Biochemist: The target is a bacterial polymerase nucleotidyl transferase domain-containing protein.

Target sequence: MVELKEIESLSKRIVKEFNPERIILFGSYAYGEPGPDSDVDLLVILRFEGRNFWKSLEILNRVNPSFPLELLARRPEDTSRRYSEGDPLIREALDRGKVLYERNG

Starting antibody Fv: VH: QVQLVQSGAEVKKPGSSVKVSCKASGGNFRKQQIHWVRQAPGQGLEWMGGIFLSKDTIDYNQRFKGRVTITADESTSTAYMELSSLRSEDTAVYYCARGIAFLAHYRFFAYWGQGTLVTVSS VL: DIVMTQTPLSLSVTPGQPASISCRSSQSLLNSEGGSYLHWYLQKPGQSPQLLIYFVPFRLSGVPDRFSGSGSGTDFTLKISRVEAEDVGVYYCMQSLQLPLTFGQGTKLEIK

Here is the predicted structure of the unmutated complex.
Amino acid sequence: MVELKEIESLSKRIVKEFNPERIILFGSYAYGEPGPDSDVDLLVILRFEGRNFWKSLEILNRVNPSFPLELLARRPEDTSRRYSEGDPLIREALDRGKVLYERNG
Amino acid sequence: QVQLVQSGAEVKKPGSSVKVSCKASGGNFRKQQIHWVRQAPGQGLEWMGGIFLSKDTIDYNQRFKGRVTITADESTSTAYMELSSLRSEDTAVYYCARGIAFLAHYRFFAYWGQGTLVTVSS
Amino acid sequence: DIVMTQTPLSLSVTPGQPASISCRSSQSLLNSEGGSYLHWYLQKPGQSPQLLIYFVPFRLSGVPDRFSGSGSGTDFTLKISRVEAEDVGVYYCMQSLQLPLTFGQGTKLEIK
Repeated sequence: MVELKEIESLSKRIVKEFNPERIILFGSYAYGEPGPDSDVDLLVILRFEGRNFWKSLEILNRVNPSFPLELLARRPEDTSRRYSEGDPLIREALDRGKVLYERNG
Repeated sequence: QVQLVQSGAEVKKPGSSVKVSCKASGGNFRKQQIHWVRQAPGQGLEWMGGIFLSKDTIDYNQRFKGRVTITADESTSTAYMELSSLRSEDTAVYYCARGIAFLAHYRFFAYWGQGTLVTVSS
Repeated sequence: DIVMTQTPLSLSVTPGQPASISCRSSQSLLNSEGGSYLHWYLQKPGQSPQLLIYFVPFRLSGVPDRFSGSGSGTDFTLKISRVEAEDVGVYYCMQSLQLPLTFGQGTKLEIK
């Protein structure tokens, strides 16, 4: 099982390298009962150009985590739009997630 | 450091079975996929199947269904591939392989074992 | 099954010259998030395959920057800007969008 301190340390590295607006922990590590086989789920909200998948991979490559995780890179405006459209993953992350980092917050 | 070490070469008769081992070190064995890829002499690469312990998933290439059994022993961090009803065309080098730790849900192979030659001959 | 077709099947290059290898899939390899599920491997003589490029165009850490992958959808290219003697071997593309995982036939790179 991944410790919360490891997740918070990863969040700090993402902040240092990418200066995001927000990082949100969601899924079992945020509001469930994580087991040994549970994965870490992160939503990283930041401004960038290009495809979401490519940005997610860029972040993962730069910070090189020691544990498997699902990392979703999203623009602030796209996050708001998908939330209003009912995207189940984005709504769960924003409604039930734990904010690990928020710029000016 | 990730390392995959396979069992040694084997010579087998047609109709028999072979079980190749792949011992993994340097990582969380349960949270990685171990896949098997074979290569006949002078030919290309062929995916056989894979196991993902934390997802309780075993996938097989339909081409080998019924002849390939993939298992793992978490206590020894070892994956196994057993190929039954061997034929001469099963002569190949058999590789185990896995991906990058933080991309464990995806199927691509950053780390490979050294390969195990299985020769099937009368 | 997704069929992967490589061209050329064999390539002979003078050291220092560029090389280009094409890989075509029978179906688009894009997922809904815009990722291309196409990967490139090099198998040097007598060795296991080694990963060069994953989810085109991302280069694996430690792979020299003279290697680059490009393309999207069904048409992909691996380029070597200046071929070196250590680049000799067989190059394979592989798709991982759907099972079974499938490889191209390989492209043998030799030095003239």

Structural biologist: All the structures and binding effects we discuss are computed predictions, not laboratory measurements.

Biochemist: Numbering sequentially along the antibody's heavy chain (HC) and light chain (LC), what does LC P57F do?

Structural biologist: LC Pro57, in CDR-L2, rests against Trp54 on a target helix. With phenylalanine, the design is a better predicted binder and becomes the baseline. The new ring meets the same tryptophan, probably offering it a broader surface. LC Phe55 now reaches that tryptophan too, and the backbone of LC Arg59 hydrogen-bonds to target Asn61, although HC Lys55 loses its salt bridge to target Asp39.

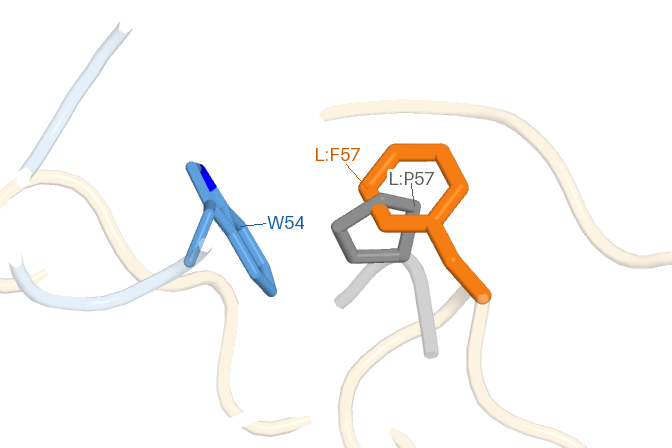
LC P57F beside target Trp54, with the old side chain gray, the new one orange and the target blue. These views use one predicted model apiece and draw its polar contacts as dashes; only those that persist from model to model count as bonds in the text.

Biochemist: What about HC K31G, in CDR-H1?

Structural biologist: HC Lys31 hydrogen-bonds to the target backbone at Asp37 and Ser38, lies against Asp37 and Pro68, and forms a salt bridge with Asp39. Glycine makes a poorer predicted binder, so lysine stays. No lasting contact remains at this position, and CDR-L2 also loses contacts with target Glu58 and Asn61. This acidic target loop seems to suit a long, positively charged side chain.

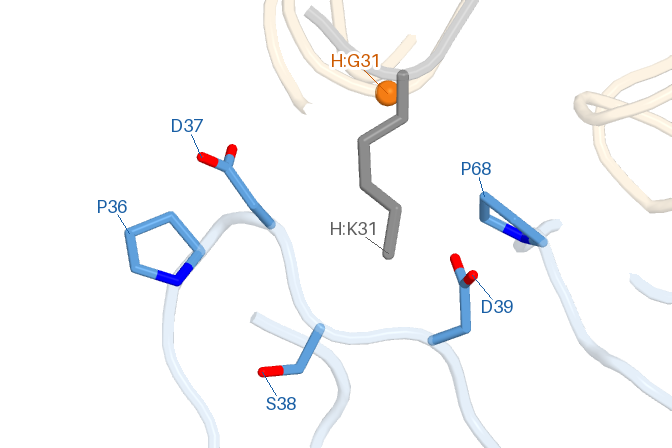
HC K31G with target Pro36, Asp37, Ser38, Asp39 and Pro68.

Biochemist: How does HC L103I fare?

Structural biologist: HC Leu103, in CDR-H3, touches target Leu57 on the helix. The design is a poorer predicted binder and is set aside. Isoleucine keeps that contact, but amid some gains elsewhere, LC Phe57 leaves target Trp54 and HC Lys31 loses its bond to target Ser38. Branching nearer the backbone may shift the fit, though the contacts give no clear explanation.

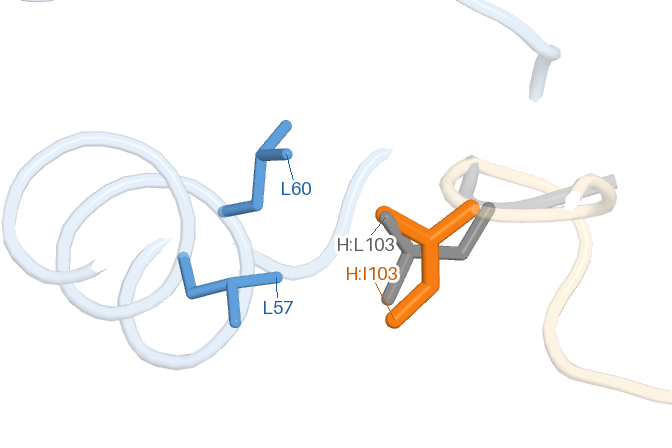
HC L103I with target Leu57 and Leu60.

Biochemist: And LC Y54T?

Structural biologist: LC Tyr54 is a framework residue that hydrogen-bonds to target Asn61. Threonine gives a far poorer predicted binder, leaving the baseline unchanged. The complex cannot be modelled reliably, so I can't describe new contacts. Threonine also carries a hydroxyl, but is presumably too short to put it where tyrosine does.

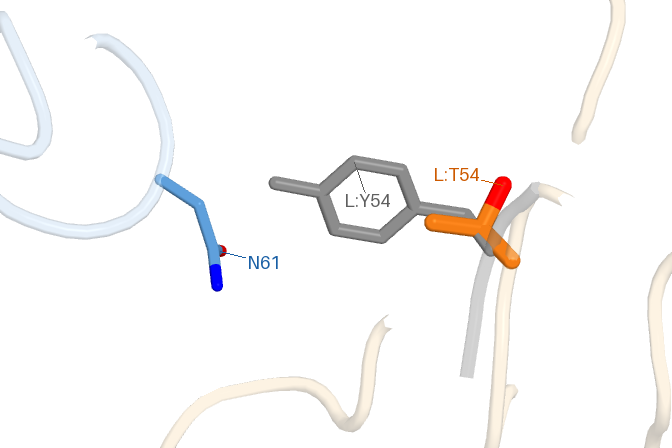
LC Y54T with target Asn61.

Biochemist: What happens next door, with LC F55W?

Structural biologist: LC Phe55, in CDR-L2, sits against target Phe53, Trp54 and Leu57, a hydrophobic patch on the helix. This design is a much poorer predicted binder, and phenylalanine is retained. The antibody's placement becomes uncertain. One possibility is that the patch needs a particular shape, which the larger indole ring cannot match.

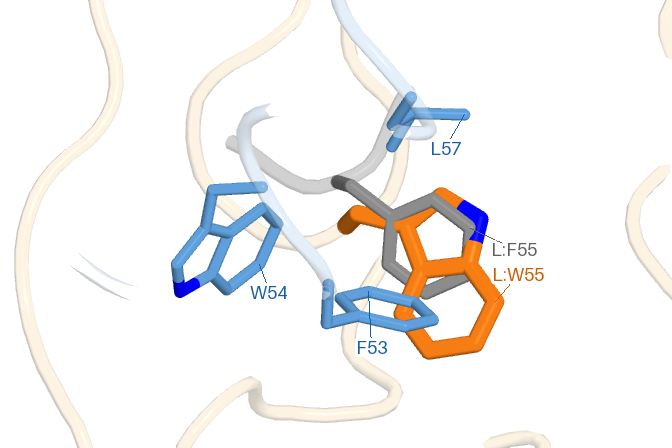
LC F55W with target Phe53, Trp54 and Leu57.

Biochemist: What comes of LC S36E, in CDR-L1?

Structural biologist: LC Ser36 only grazes target Trp54. Glutamate yields a far better predicted binder, so the baseline now carries LC S36E alongside LC P57F. The carboxylate forms a salt bridge with target Arg51, and the backbone of LC Gly34 hydrogen-bonds to the same arginine. Engaging that charge apparently outweighs losing the HC Lys31 bond to target Asp37 and the LC Phe55 contact with target Trp54.

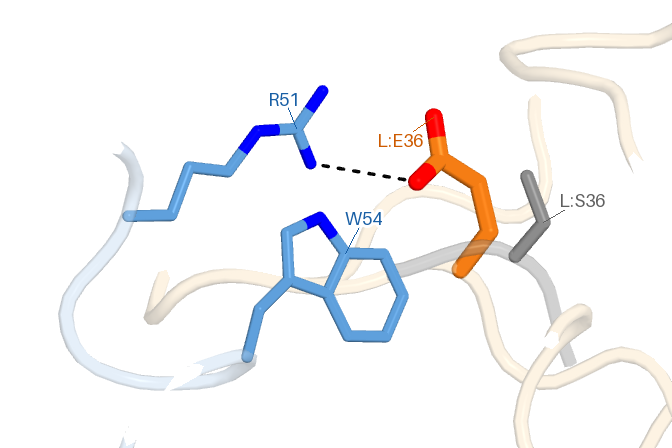
LC S36E with target Arg51 and Trp54.

Biochemist: How does LC Y54L compare with that baseline?

Structural biologist: It replaces the tyrosine that hydrogen-bonds to target Asn61. The result is a far poorer predicted binder and is not kept. Leucine finds no stable partner, and the LC Arg59 backbone also lets go of that asparagine. Added contacts with target Phe53 and Trp54 elsewhere don't compensate. Taken with threonine, this suggests the position needs both reach and a polar tip.

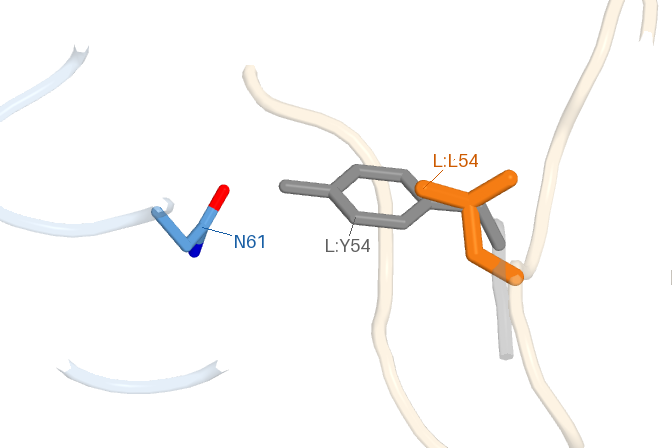
LC Y54L with target Asn61.

Biochemist: What does HC Y106P do in CDR-H3?

Structural biologist: HC Tyr106 just brushes target Phe53. The design is about as good a predicted binder as the baseline, which stays. Proline has no persistent target contact. HC Phe102 gains a backbone-to-backbone hydrogen bond with target Leu69 and LC Tyr37 meets target Phe53, while HC Leu103 leaves target Leu57. These shifts may cancel, and the replaced ring probably contributes little.

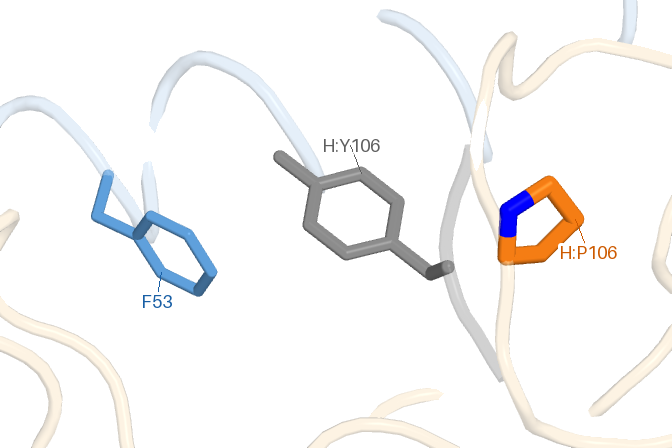
HC Y106P with target Phe53.

Biochemist: And LC F55L?

Structural biologist: In this baseline, LC Phe55 leans on target Phe53 and Leu57. Leucine makes a much poorer predicted binder, so the edit is dropped. There is no dependable arrangement to read contacts from. Since both larger and smaller hydrophobic residues fare badly, I infer that the phenyl ring's size and flat shape matter.

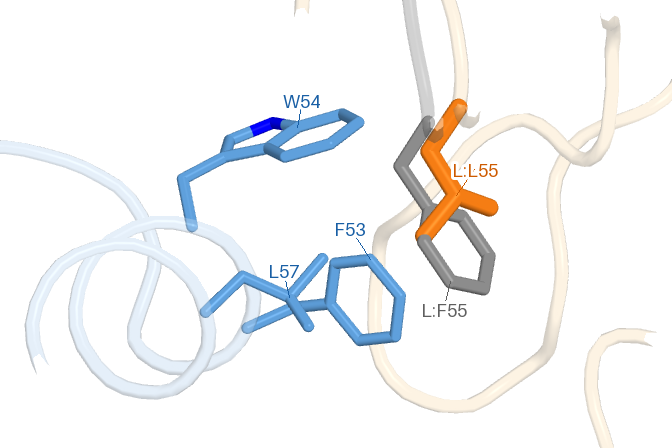
LC F55L with target Phe53, Trp54 and Leu57.

Biochemist: What about the same exchange in CDR-H3, HC F102L?

Structural biologist: HC Phe102 nestles against target Leu60, Asn64 and Pro65, where the helix gives way to a loop. The design is a far poorer predicted binder, and the baseline stands. Its docking is too uncertain to interpret. Leucine may lack the breadth to span helix and loop together.

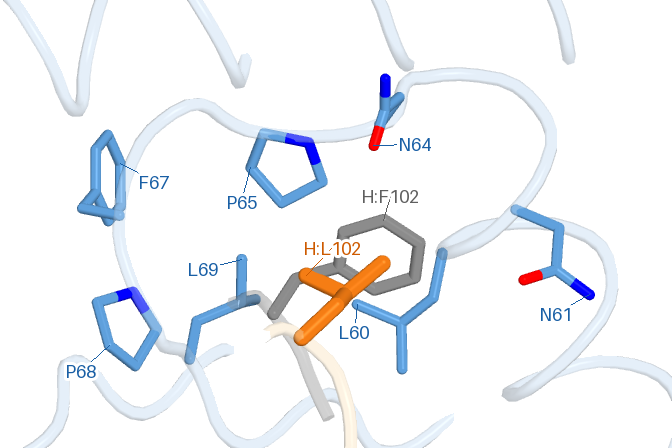
HC F102L with target residues including Leu60, Asn64 and Pro65.

Biochemist: How does HC Q32H turn out?

Structural biologist: HC Gln32, in CDR-H1, has no consistent contact with the target. Histidine gives a better predicted binder and joins the baseline. Its ring lies against target Pro68, as HC Ala104 now does. HC Ala101 reaches target Ser66, and HC Lys31 regains its bond to the backbone of target Asp37. Flat rings often pair well with proline, which may help settle both HC loops here.

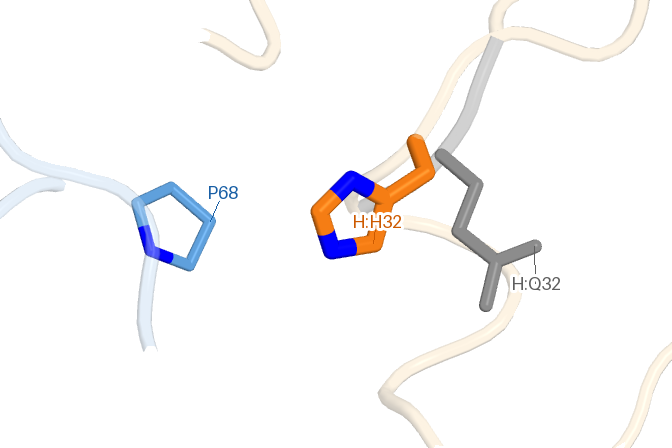
HC Q32H with target Pro68.

Biochemist: What is the effect of LC R59H?

Structural biologist: LC Arg59, in CDR-L2, hydrogen-bonds to target Asn61 through its backbone. Predicted binding is essentially unchanged, so arginine remains. Histidine makes the same bond, and HC Tyr106 picks up contact with target Phe53. An interaction made by the main chain plausibly depends little on which of these side chains is attached.

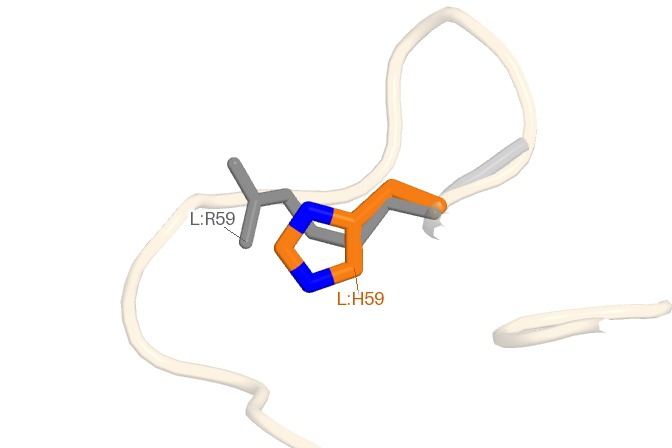
LC R59H, with no target residue near enough to be drawn.

Biochemist: How does LC Y54L fare with HC His32 in place?

Structural biologist: Here LC Tyr54 both hydrogen-bonds to target Asn61 and rests against it. Again the design is a far poorer predicted binder and is discarded. Leucine holds no steady contact. Other residues gain contacts with target Phe53 and Trp54, but HC His32 leaves target Pro68, HC Ala101 leaves target Ser66, and LC Phe58 leaves target Glu58. The tyrosine may help position both chains.

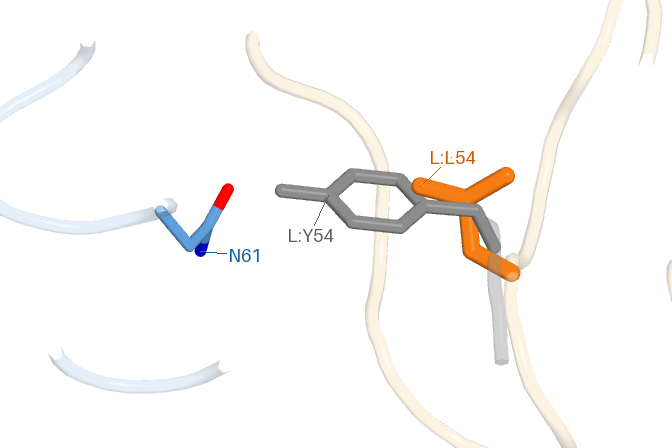
LC Y54L beside target Asn61.

Biochemist: And HC F102L on this baseline?

Structural biologist: HC Phe102 still covers target Leu60, Asn64 and Pro65. A much poorer predicted binder results once more, so phenylalanine stays. No trustworthy geometry emerges, and the added contacts around target Pro68 apparently cannot substitute for this ring.

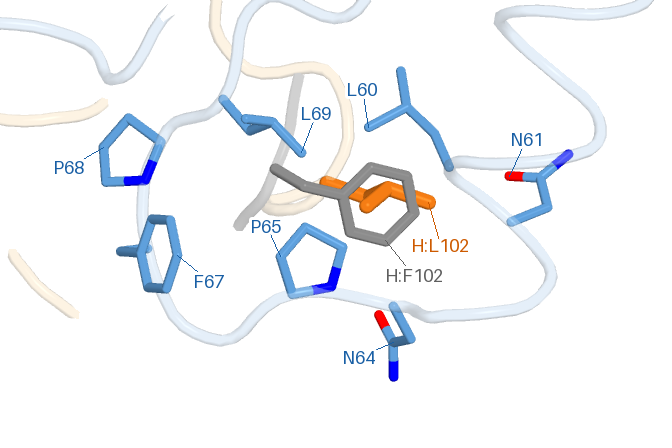
HC F102L beside target residues including Leu60, Asn64 and Pro65.

Biochemist: What does LC Y37F do?

Structural biologist: LC Tyr37, in CDR-L1, makes only glancing contact with target Phe53. The design is a comparable predicted binder, and the baseline is kept. Phenylalanine sits more fully against that target ring without evident benefit, suggesting that neither the hydroxyl nor the closer contact matters much.

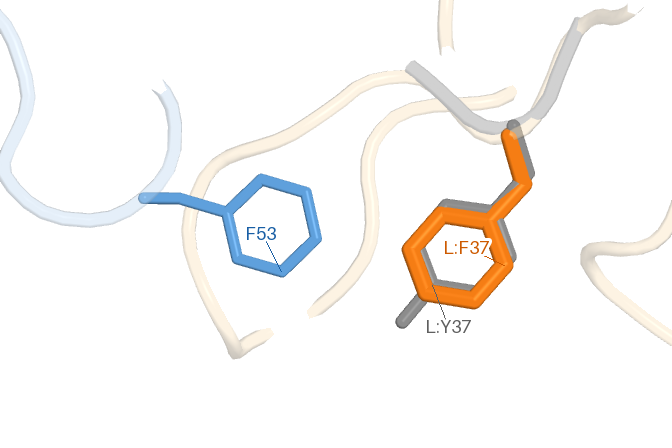
LC Y37F with target Phe53.

Biochemist: Which design ranks best overall?

Structural biologist: The one combining LC P57F, LC S36E and HC Q32H. It is a far better predicted binder than the start, with a confidently modelled interface.

Its sequence: VH: QVQLVQSGAEVKKPGSSVKVSCKASGGNFRKHQIHWVRQAPGQGLEWMGGIFLSKDTIDYNQRFKGRVTITADESTSTAYMELSSLRSEDTAVYYCARGIAFLAHYRFFAYWGQGTLVTVSS VL: DIVMTQTPLSLSVTPGQPASISCRSSQSLLNSEGGEYLHWYLQKPGQSPQLLIYFVFFRLSGVPDRFSGSGSGTDFTLKISRVEAEDVGVYYCMQSLQLPLTFGQGTKLEIK

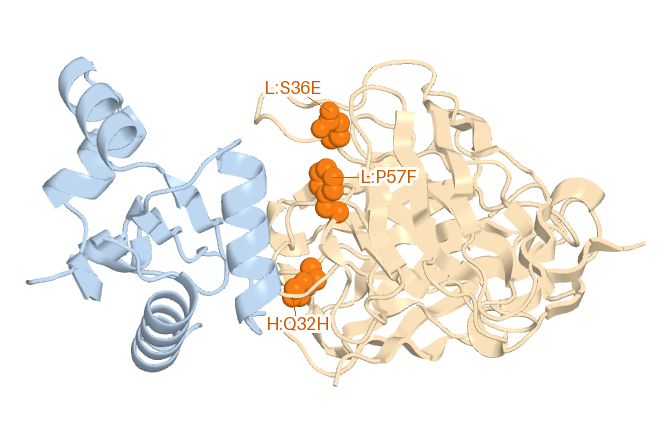
The whole final complex, with the target pale blue, the binder pale orange and the side chains that differ from the start as orange spheres.

Biochemist: So what does this target want from a binder?

Structural biologist: The predictions favor well-fitted hydrophobic side chains along the target helix. LC Phe55, Phe57 and Phe58 together cover target Phe53, Trp54 and Leu57. HC Leu103 meets target Leu57 and Leu60, and HC Phe102 bridges to the adjoining loop. Target Asn61 is best served by the long, hydroxyl-tipped LC Tyr54.

On the target's loops, they favor complementary charges, with LC Glu36 facing target Arg51 and HC Arg30 and Lys31 facing target Asp37 and Asp39, plus a ring, HC His32, against target Pro68.

They argue against threonine or leucine at LC 54, tryptophan or leucine at LC 55, leucine at HC 102, isoleucine at HC 103 and glycine at HC 31. Even conservative edits can be costly where a side chain carries the interface. At HC 106, LC 37 and LC 59, where contact is marginal or made by the backbone, the edits tried leave predicted binding about the same.